Fitting a nanobody to the KH-like domain of GTPase Der

The surface this nanobody covers is a mostly helical face of the KH-like domain of GTPase Der from Lactobacillus helveticus, where hydrophobic side chains lie among charged and polar ones.

Target sequence: QRIQSSVLNDLLLEASKLVPTPMIKGKRLRVYYMTQVSTNPPTFVVFVNDPELMHFSYERFLINQLRQNFDFAGTPIKILPRKRK

Starting binder: EVQLLESGGGEVQPGGSLRLSCAASGFNVREGYMSWYRQAPGKQREWVSTILSDGDTYYAESVKGRFTISRDNAKNTLYLQMSSLRAEDTAVYYCAKFDRRLKITRRFRRSKVYWGQGTLVTVKP

Folding the sequences together gives this model.
Amino acid sequence: QRIQSSVLNDLLLEASKLVPTPMIKGKRLRVYYMTQVSTNPPTFVVFVNDPELMHFSYERFLINQLRQNFDFAGTPIKILPRKRK
Amino acid sequence: EVQLLESGGGEVQPGGSLRLSCAASGFNVREGYMSWYRQAPGKQREWVSTILSDGDTYYAESVKGRFTISRDNAKNTLYLQMSSLRAEDTAVYYCAKFDRRLKITRRFRRSKVYWGQGTLVTVKP
């Protein structure tokens, strides 16, 4: 299953309303956009200001949101944070 | 019509405990995406905790380990159990319900947040 980036970015916007992005030592994770780069397994690149700010709990939250909104139940999902230039 | 009614606020000594309740009507708390927020005087409203429809919970770093969000589906009520309270926890606490569409293969047409009226928690200095 391949999901369009526009749909993924609507998910990111709505997800951030449910659980704000983490703040570590005064620096907040900014998530700019997400795109799917592979389908087997489903793999998503998330462009951020600083990949080290992607706390495990927020990554888990994003995976759960992907599973709840798309048909990925029981499927391993990869999230790859990348620094946006 | 969605309604949210908070209760359980009051004065408490540092280190004390309180349980806040948010009685919901117009939807089932089991199916909702629900959160607690708080607003101290002169500050912006701050996220505290979220519970998802599948029961997963998330917390702001400032309250992690001290606060527990939960719900009682039979009573249609959301809870916030607060312990080890500190002066900086003094705020009006609001519950919130997010109106979210199940299928987001396109754009959300109307993304709406419903708020309660709030309940005041005062932790004495």
């Amino acid at each position: 299953q391949r999901i369009q980036s526009s749909v993924l970015n609507d998910l990111l916007l709505e997800a951030s309303k449910l659980v704000p992005t983490p703040m570590i030592k005064g620096k907040r994770l900014r998530v700019y956009y997400m795109t799917q780069v592979s389908t087997n397994p489903p793999t998503f690149v998330v462009f951020v200001n600083d990949p080290e700010l992607m706390h495990f709990s927020y990554e888990r939250f994003l995976i759960n949101q992907l599973r709840q909104n798309f048909d990925f139940a029981g499927t391993p999902i990869k999230i790859l944070p990348r620094k946006r230039k | 019509e969605v309604q949210l009614l908070e209760s359980g606020g009051g004065e408490v000594q540092p280190g004390g405990s309180l349980r806040l309740s948010c009685a919901a009507s117009g939807f089932n708390v089991r199916e909702g995406y629900m959160s607690w927020y708080r607003q101290a005087p002169g500050k912006q409203r701050e996220w505290v905790s979220t519970i998802l429809s599948d029961g997963d919970t998330y917390y702001a770093e400032s309250v992690k380990g001290r606060f527990t969000i939960s719900r009682d589906n039979a009573k249609n009520t959301l809870y916030l159990q607060m312990s080890s309270l500190r002066a900086e926890d003094t705020a009006v606490y609001y519950c919130a319900k997010f109106d979210r569409r199940l299928k987001i293969t396109r754009r959300f047409r109307r993304s709406k947040v419903y708020w309660g009226q709030g309940t005041l928690v005062t932790v004495k200095p």

All structures and binding effects here are computed estimates, untested by experiment. Numbering runs sequentially along each chain rather than following an antibody scheme. Each candidate makes substitutions in the parent, the best binder so far.

Problem: True or false: Thr50Val with Ile104Leu would cost the binder some binding.

Solution: True, predicted binding falls, and the parent stays. In CDR2, Thr50 hydrogen-bonds to the backbone of target Leu18, using a hydroxyl that valine lacks. In CDR3, Leu104 loses isoleucine's packing against target Asn69 and Phe70. Either loss could matter.

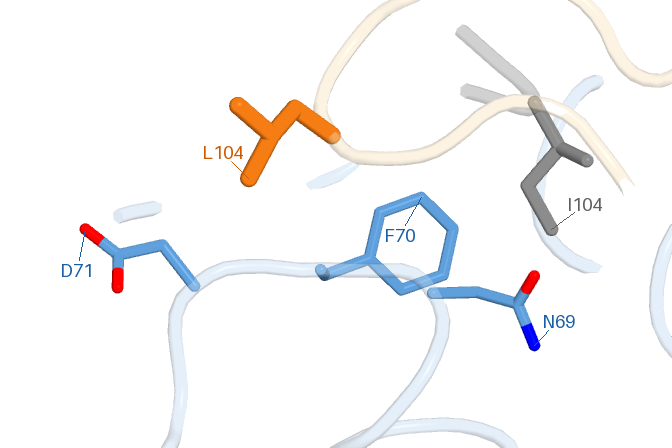
Ile104Leu near target Asn69 and Phe70, with the old binder overlaid on the new pose, the old side chain gray, the new orange and target residues blue. Throughout, dashed lines are the polar contacts of just the one model drawn; the text follows the consensus of the predictions, so the two can differ.

Problem: Are Arg101Phe, Arg106Asn and Arg110Lys in CDR3 worth making?

Solution: Probably, yes. A gain is predicted, and this becomes the parent. Arg101 only grazes target Asn69, whereas Phe101 lies against target Leu11, Glu14, Ala15 and Leu18, a largely nonpolar patch that plausibly suits a ring. Asn106 gains contact with target Val7 and Lys110 brushes the surface, so the credit cannot be divided.

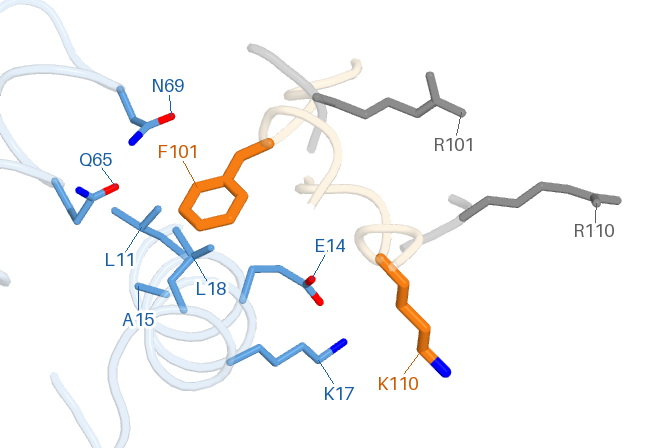
Arg101Phe and Arg110Lys with target Leu11, Glu14, Ala15, Lys17 and Leu18.

Problem: Is combining Ser35Gly, Tyr58Lys and Arg107Tyr neutral for binding?

Solution: No, it is predicted to be detrimental. Lys58 gives up tyrosine's contact with target Phe61 and brings a positive charge near target Arg60. Tyr107 loses arginine's salt bridge to target Asp10, and Gly35 a faint touch on target Leu18.

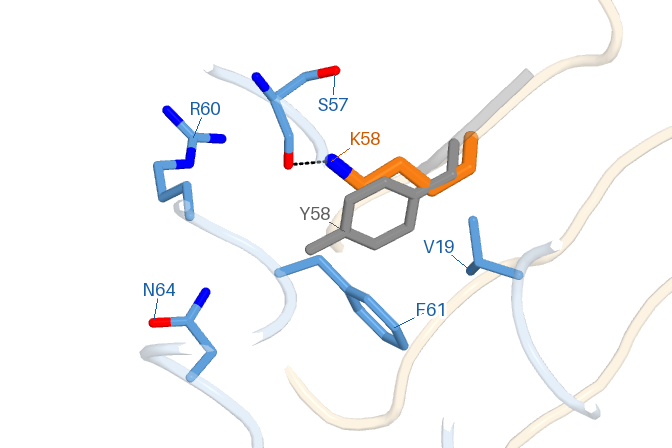
Tyr58Lys with target Val19, Ser57, Arg60 and Phe61.

Problem: True or false: Asp54Asn, Leu102Lys and Phe108Ile would weaken binding.

Solution: False; modeled binding improves, and all three carry forward. Ile108 keeps phenylalanine's contacts with target Val7, Asp10 and Leu11 but leaves target Asn69 and Phe70. The loop may settle better around it, since binder Lys103 and Asn106 gain hydrogen bonds to the target's Asn69 backbone and Gln4, respectively. Asn54 loses a hydrogen bond to target Gln68, and position 102 makes no lasting contact either way.

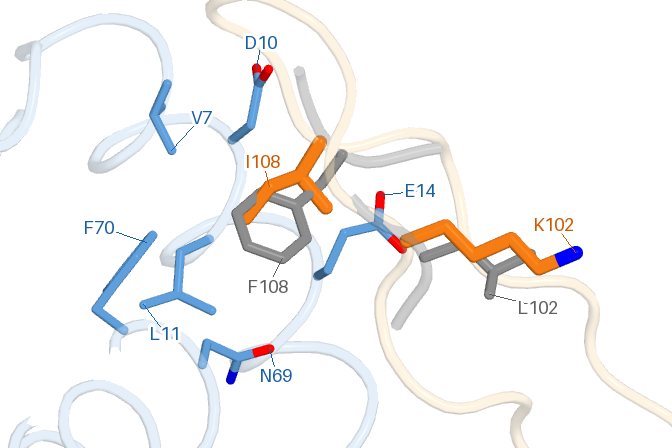
Phe108Ile and Leu102Lys with target Val7, Asp10, Leu11 and Phe70.

Problem: Consider Asn54Asp, Phe101Arg and Asn106Asp. Worth it?

Solution: Probably not; binding is predicted to fall. Arg101 finds hydrogen bonds but abandons target Leu11, Ala15 and Leu18, probably a poor exchange for covering nonpolar surface. Asp106 loses the bonds to target Gln4 and Ser6, while position 54 remains peripheral.

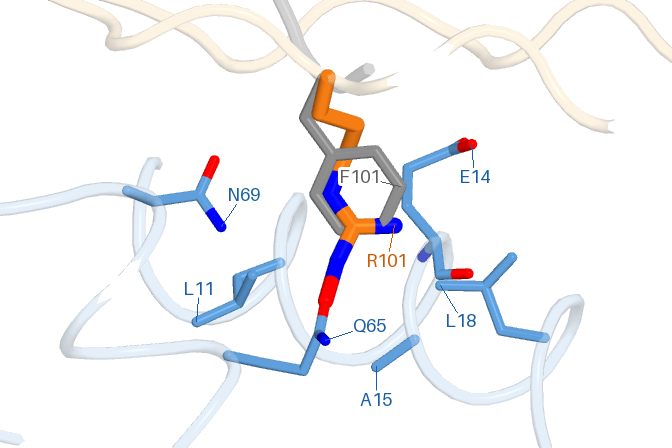
Phe101Arg with target Leu11, Glu14, Leu18 and Gln65.

Problem: Is Phe98Trp with Lys103Arg a neutral change?

Solution: Yes, predicted binding is about the same, so the parent stays. Trp98 rests on target Lys17 and Leu18 just as phenylalanine does. Arg103 keeps contact with target Phe70 and trades a hydrogen bond to the target's Asn69 backbone for packing against its Val7.

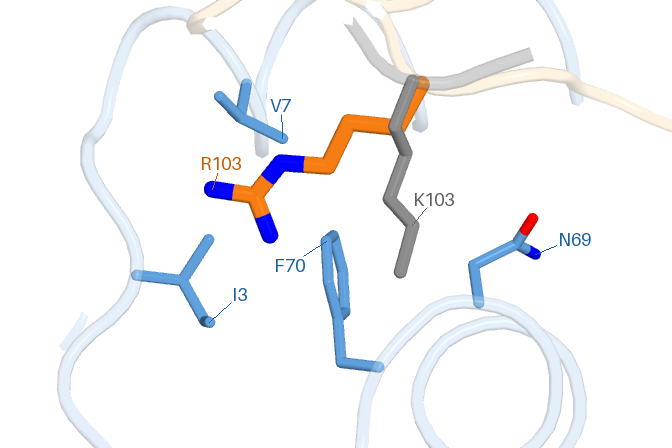
Lys103Arg with target Val7, Asn69 and Phe70.

Problem: True or false: Asn54Gly, Arg107Asn and Ser111Asp would cost some binding.

Solution: True, a loss is predicted. Asn107 cannot keep the salt bridge to target Asp10, and Asp111 sets a negative charge beside target Glu14, where serine offers a hydrogen bond. Both seem ill suited to this acidic stretch. Gly54 sheds only marginal contacts.

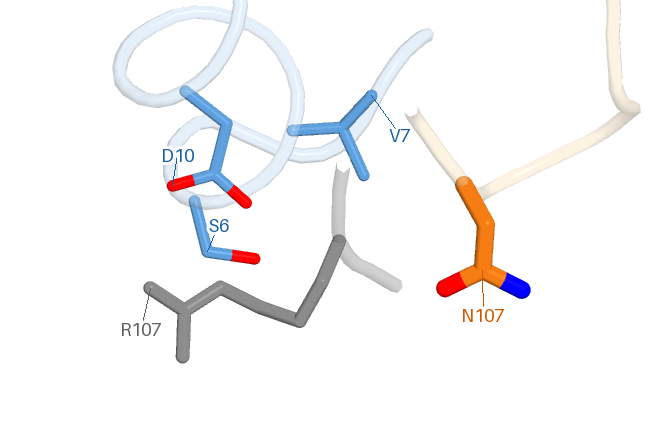
Arg107Asn with target Ser6, Val7 and Asp10.

Problem: Would Tyr58Asn with Lys103Arg pay off?

Solution: Probably not; weaker binding is expected. Asn58 still meets target Val19 but no longer its Phe61. Arg103 repeats the trade seen in the neutral candidate, which points to the missing ring at 58 as the likelier cause.

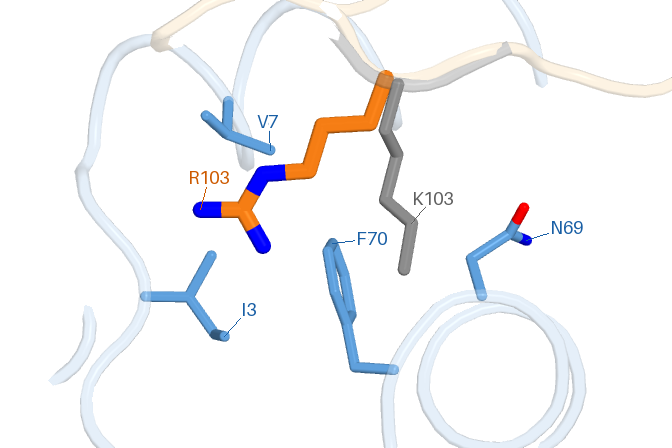
Lys103Arg beside target Ile3, Val7, Asn69 and Phe70.

Problem: Do Thr50Glu, Ser53Ala and Phe101Ile leave binding unchanged?

Solution: No, the prediction is far worse. The binder cannot be placed reliably, so no new contacts explain the result. In the parent, Thr50 and Phe101 both touch target Leu18, and a charge or a different shape there might disrupt the fit.

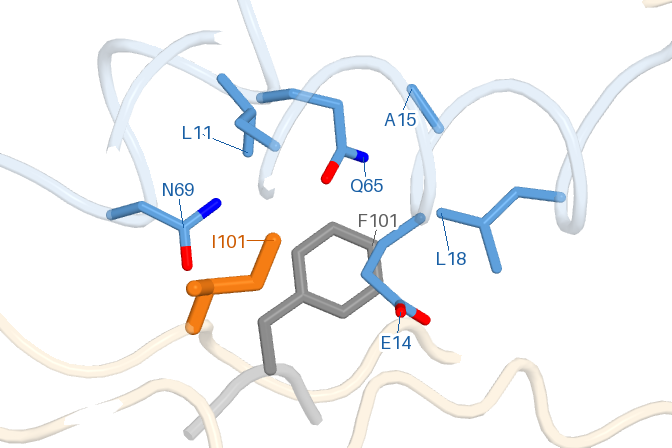
Phe101Ile with target Leu11, Ala15 and Leu18.

Problem: True or false: Lys103Gly, Asn106Phe and Ile108Arg would reduce binding.

Solution: True, computed binding drops. Arg108 loses isoleucine's hold on target Val7, Asp10 and Leu11. Phe106 takes over part of that surface but gives up the bonds to target Gln4 and Ser6, and Gly103 has no side chain to lay against target Phe70.

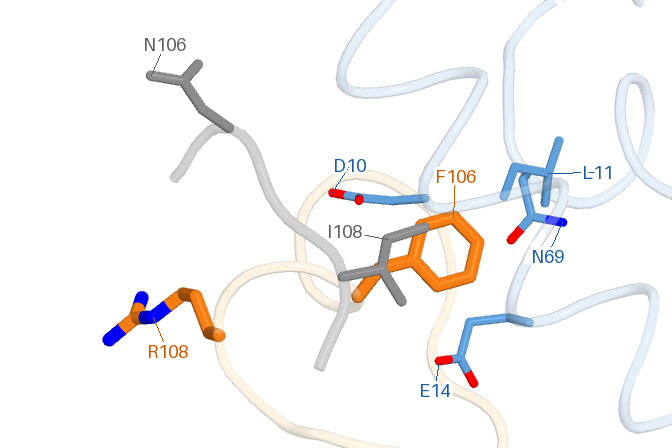
Asn106Phe and Ile108Arg near target Asp10 and Leu11, with the old binder overlaid on the new pose.

Problem: Are Tyr58Leu and Phe101Tyr worth adopting?

Solution: Probably not; predicted binding falls sharply. Leu58 loses target Phe61. Tyr101 adds hydrogen bonds to the backbone of target Glu14 and Ala15 but stops packing against the latter, and binder Tyr33, Thr50 and Phe98 shift their contacts. The added hydroxyl may crowd a snug site, though its effect is not isolated.

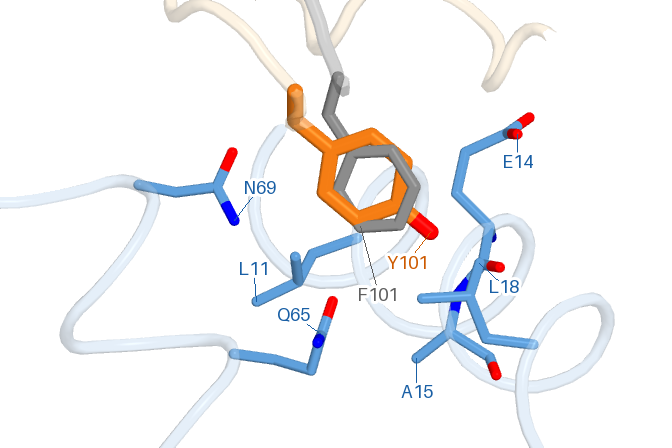
Phe101Tyr with target Leu11, Glu14, Ala15 and Leu18.

Problem: Is Ser53Asp with Tyr58Phe neutral as far as binding goes?

Solution: No, it is predicted to be beneficial, and this becomes the parent. Asp53 hydrogen-bonds to target Gln68, which serine scarcely reaches. Phe58 keeps the packing against target Val19 and Phe61, suggesting that tyrosine's hydroxyl is dispensable.

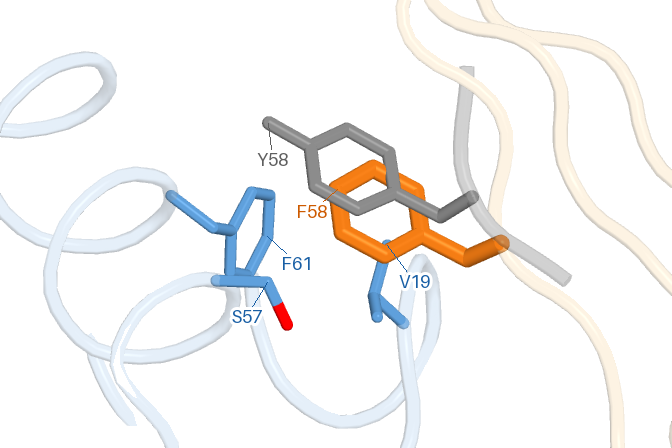
Tyr58Phe with target Val19, Ser57 and Phe61.

Problem: True or false: Ile108Val with Ser111Val would sacrifice binding.

Solution: True, and the predicted loss is large. The shorter Val108 loses contact with target Val7 and its backbone hydrogen bond to target Asp10. Val111 keeps its backbone bond to target Glu14 but lacks serine's bonding hydroxyl. Binder Lys103 and Asn106 also lose bonds, hinting at a wider loop shift.

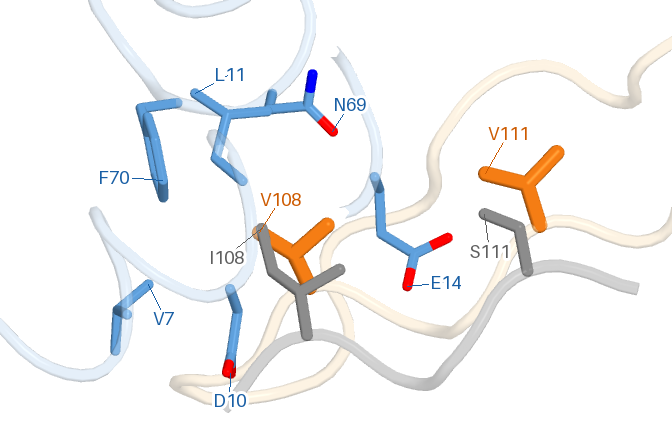
Ile108Val and Ser111Val with target Val7, Asp10, Leu11 and Glu14.

Problem: Is Phe101Arg with Arg107Lys worth a try?

Solution: Probably not; binding is expected to weaken. Arg101 merely skims the surface that phenylalanine covers. Lys107 keeps the positive charge yet loses the salt bridge to target Asp10, perhaps because it needs arginine's reach and geometry.

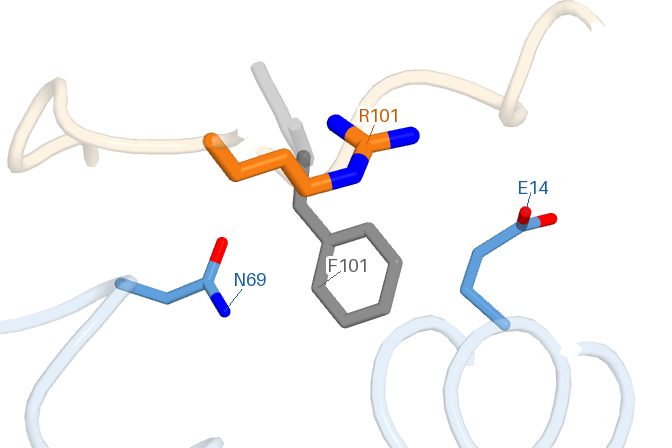
Phe101Arg near target Glu14 and Asn69, with the old binder overlaid on the new pose.

Problem: Are Asp56Gly, Phe58Trp and Lys103His neutral together?

Solution: No, they are modeled as detrimental. Trp58 keeps target Val19 and Phe61 and adds target Arg60 and Asn64, His103 still engages target Asn69 and Phe70, and Gly56 loses only slight contacts. Binder Leu52 leaves target Leu18, but the contacts do not clearly explain the decline.

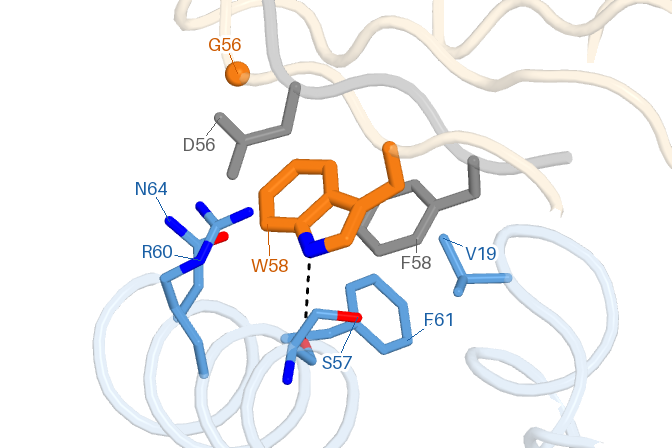
Phe58Trp and Asp56Gly with target Val19, Arg60, Phe61 and Asn64.

Problem: True or false: Tyr33Ala, Phe101Asn and Asn106Asp would lower binding.

Solution: True, predicted binding declines. In CDR1, Ala33 still touches target Leu18 but loses the hydrogen bond to target Gln68. Small, polar Asn101 leaves the nonpolar patch, and Asp106 again forfeits target Gln4 and Ser6.

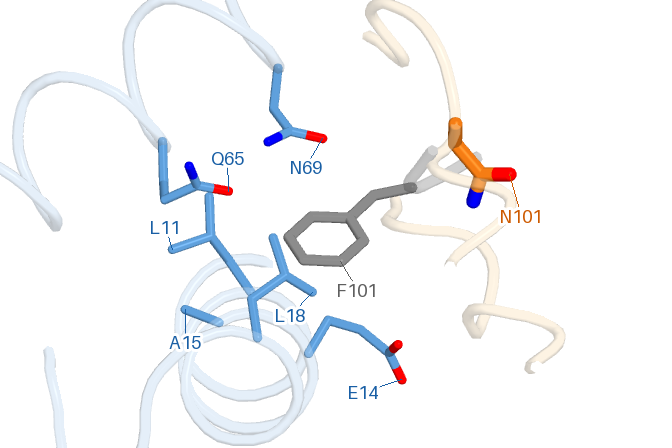
Phe101Asn with target Leu11, Ala15 and Asn69.

The best design carries Ser53Asp, Asp54Asn, Tyr58Phe, Arg101Phe, Leu102Lys, Arg106Asn, Phe108Ile and Arg110Lys. It is predicted to bind far better than the start, with moderate confidence in the modeled interface.

Final binder: EVQLLESGGGEVQPGGSLRLSCAASGFNVREGYMSWYRQAPGKQREWVSTILDNGDTFYAESVKGRFTISRDNAKNTLYLQMSSLRAEDTAVYYCAKFDRFKKITNRIRKSKVYWGQGTLVTVKP

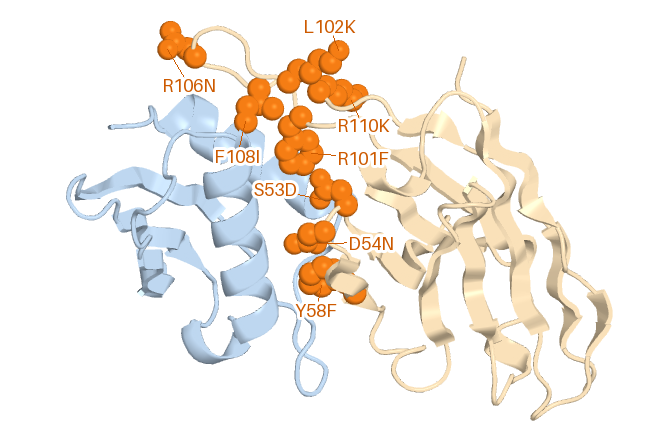
The final complex, with the target pale blue, the binder pale orange and side chains that differ from the start as orange spheres.

Against this target, the predictions favor phenylalanine at binder position 101, over target Leu11 and Ala15, phenylalanine or tyrosine at 58, against target Val19 and Phe61, and isoleucine at 108, beside target Val7 and Leu11. Around these they favor polar partners: binder Thr50 for the target's Leu18 backbone, Tyr33 and Asp53 for its Gln68, Asn106 for its Gln4, Arg107 for its Asp10 and Ser111 for its Glu14.

They disfavor polar or charged side chains at 101, losing the ring at 58, shortening or charging 108, and placing like charges beside target Glu14 or Arg60. Because every candidate combines substitutions, each single-position preference remains an inference.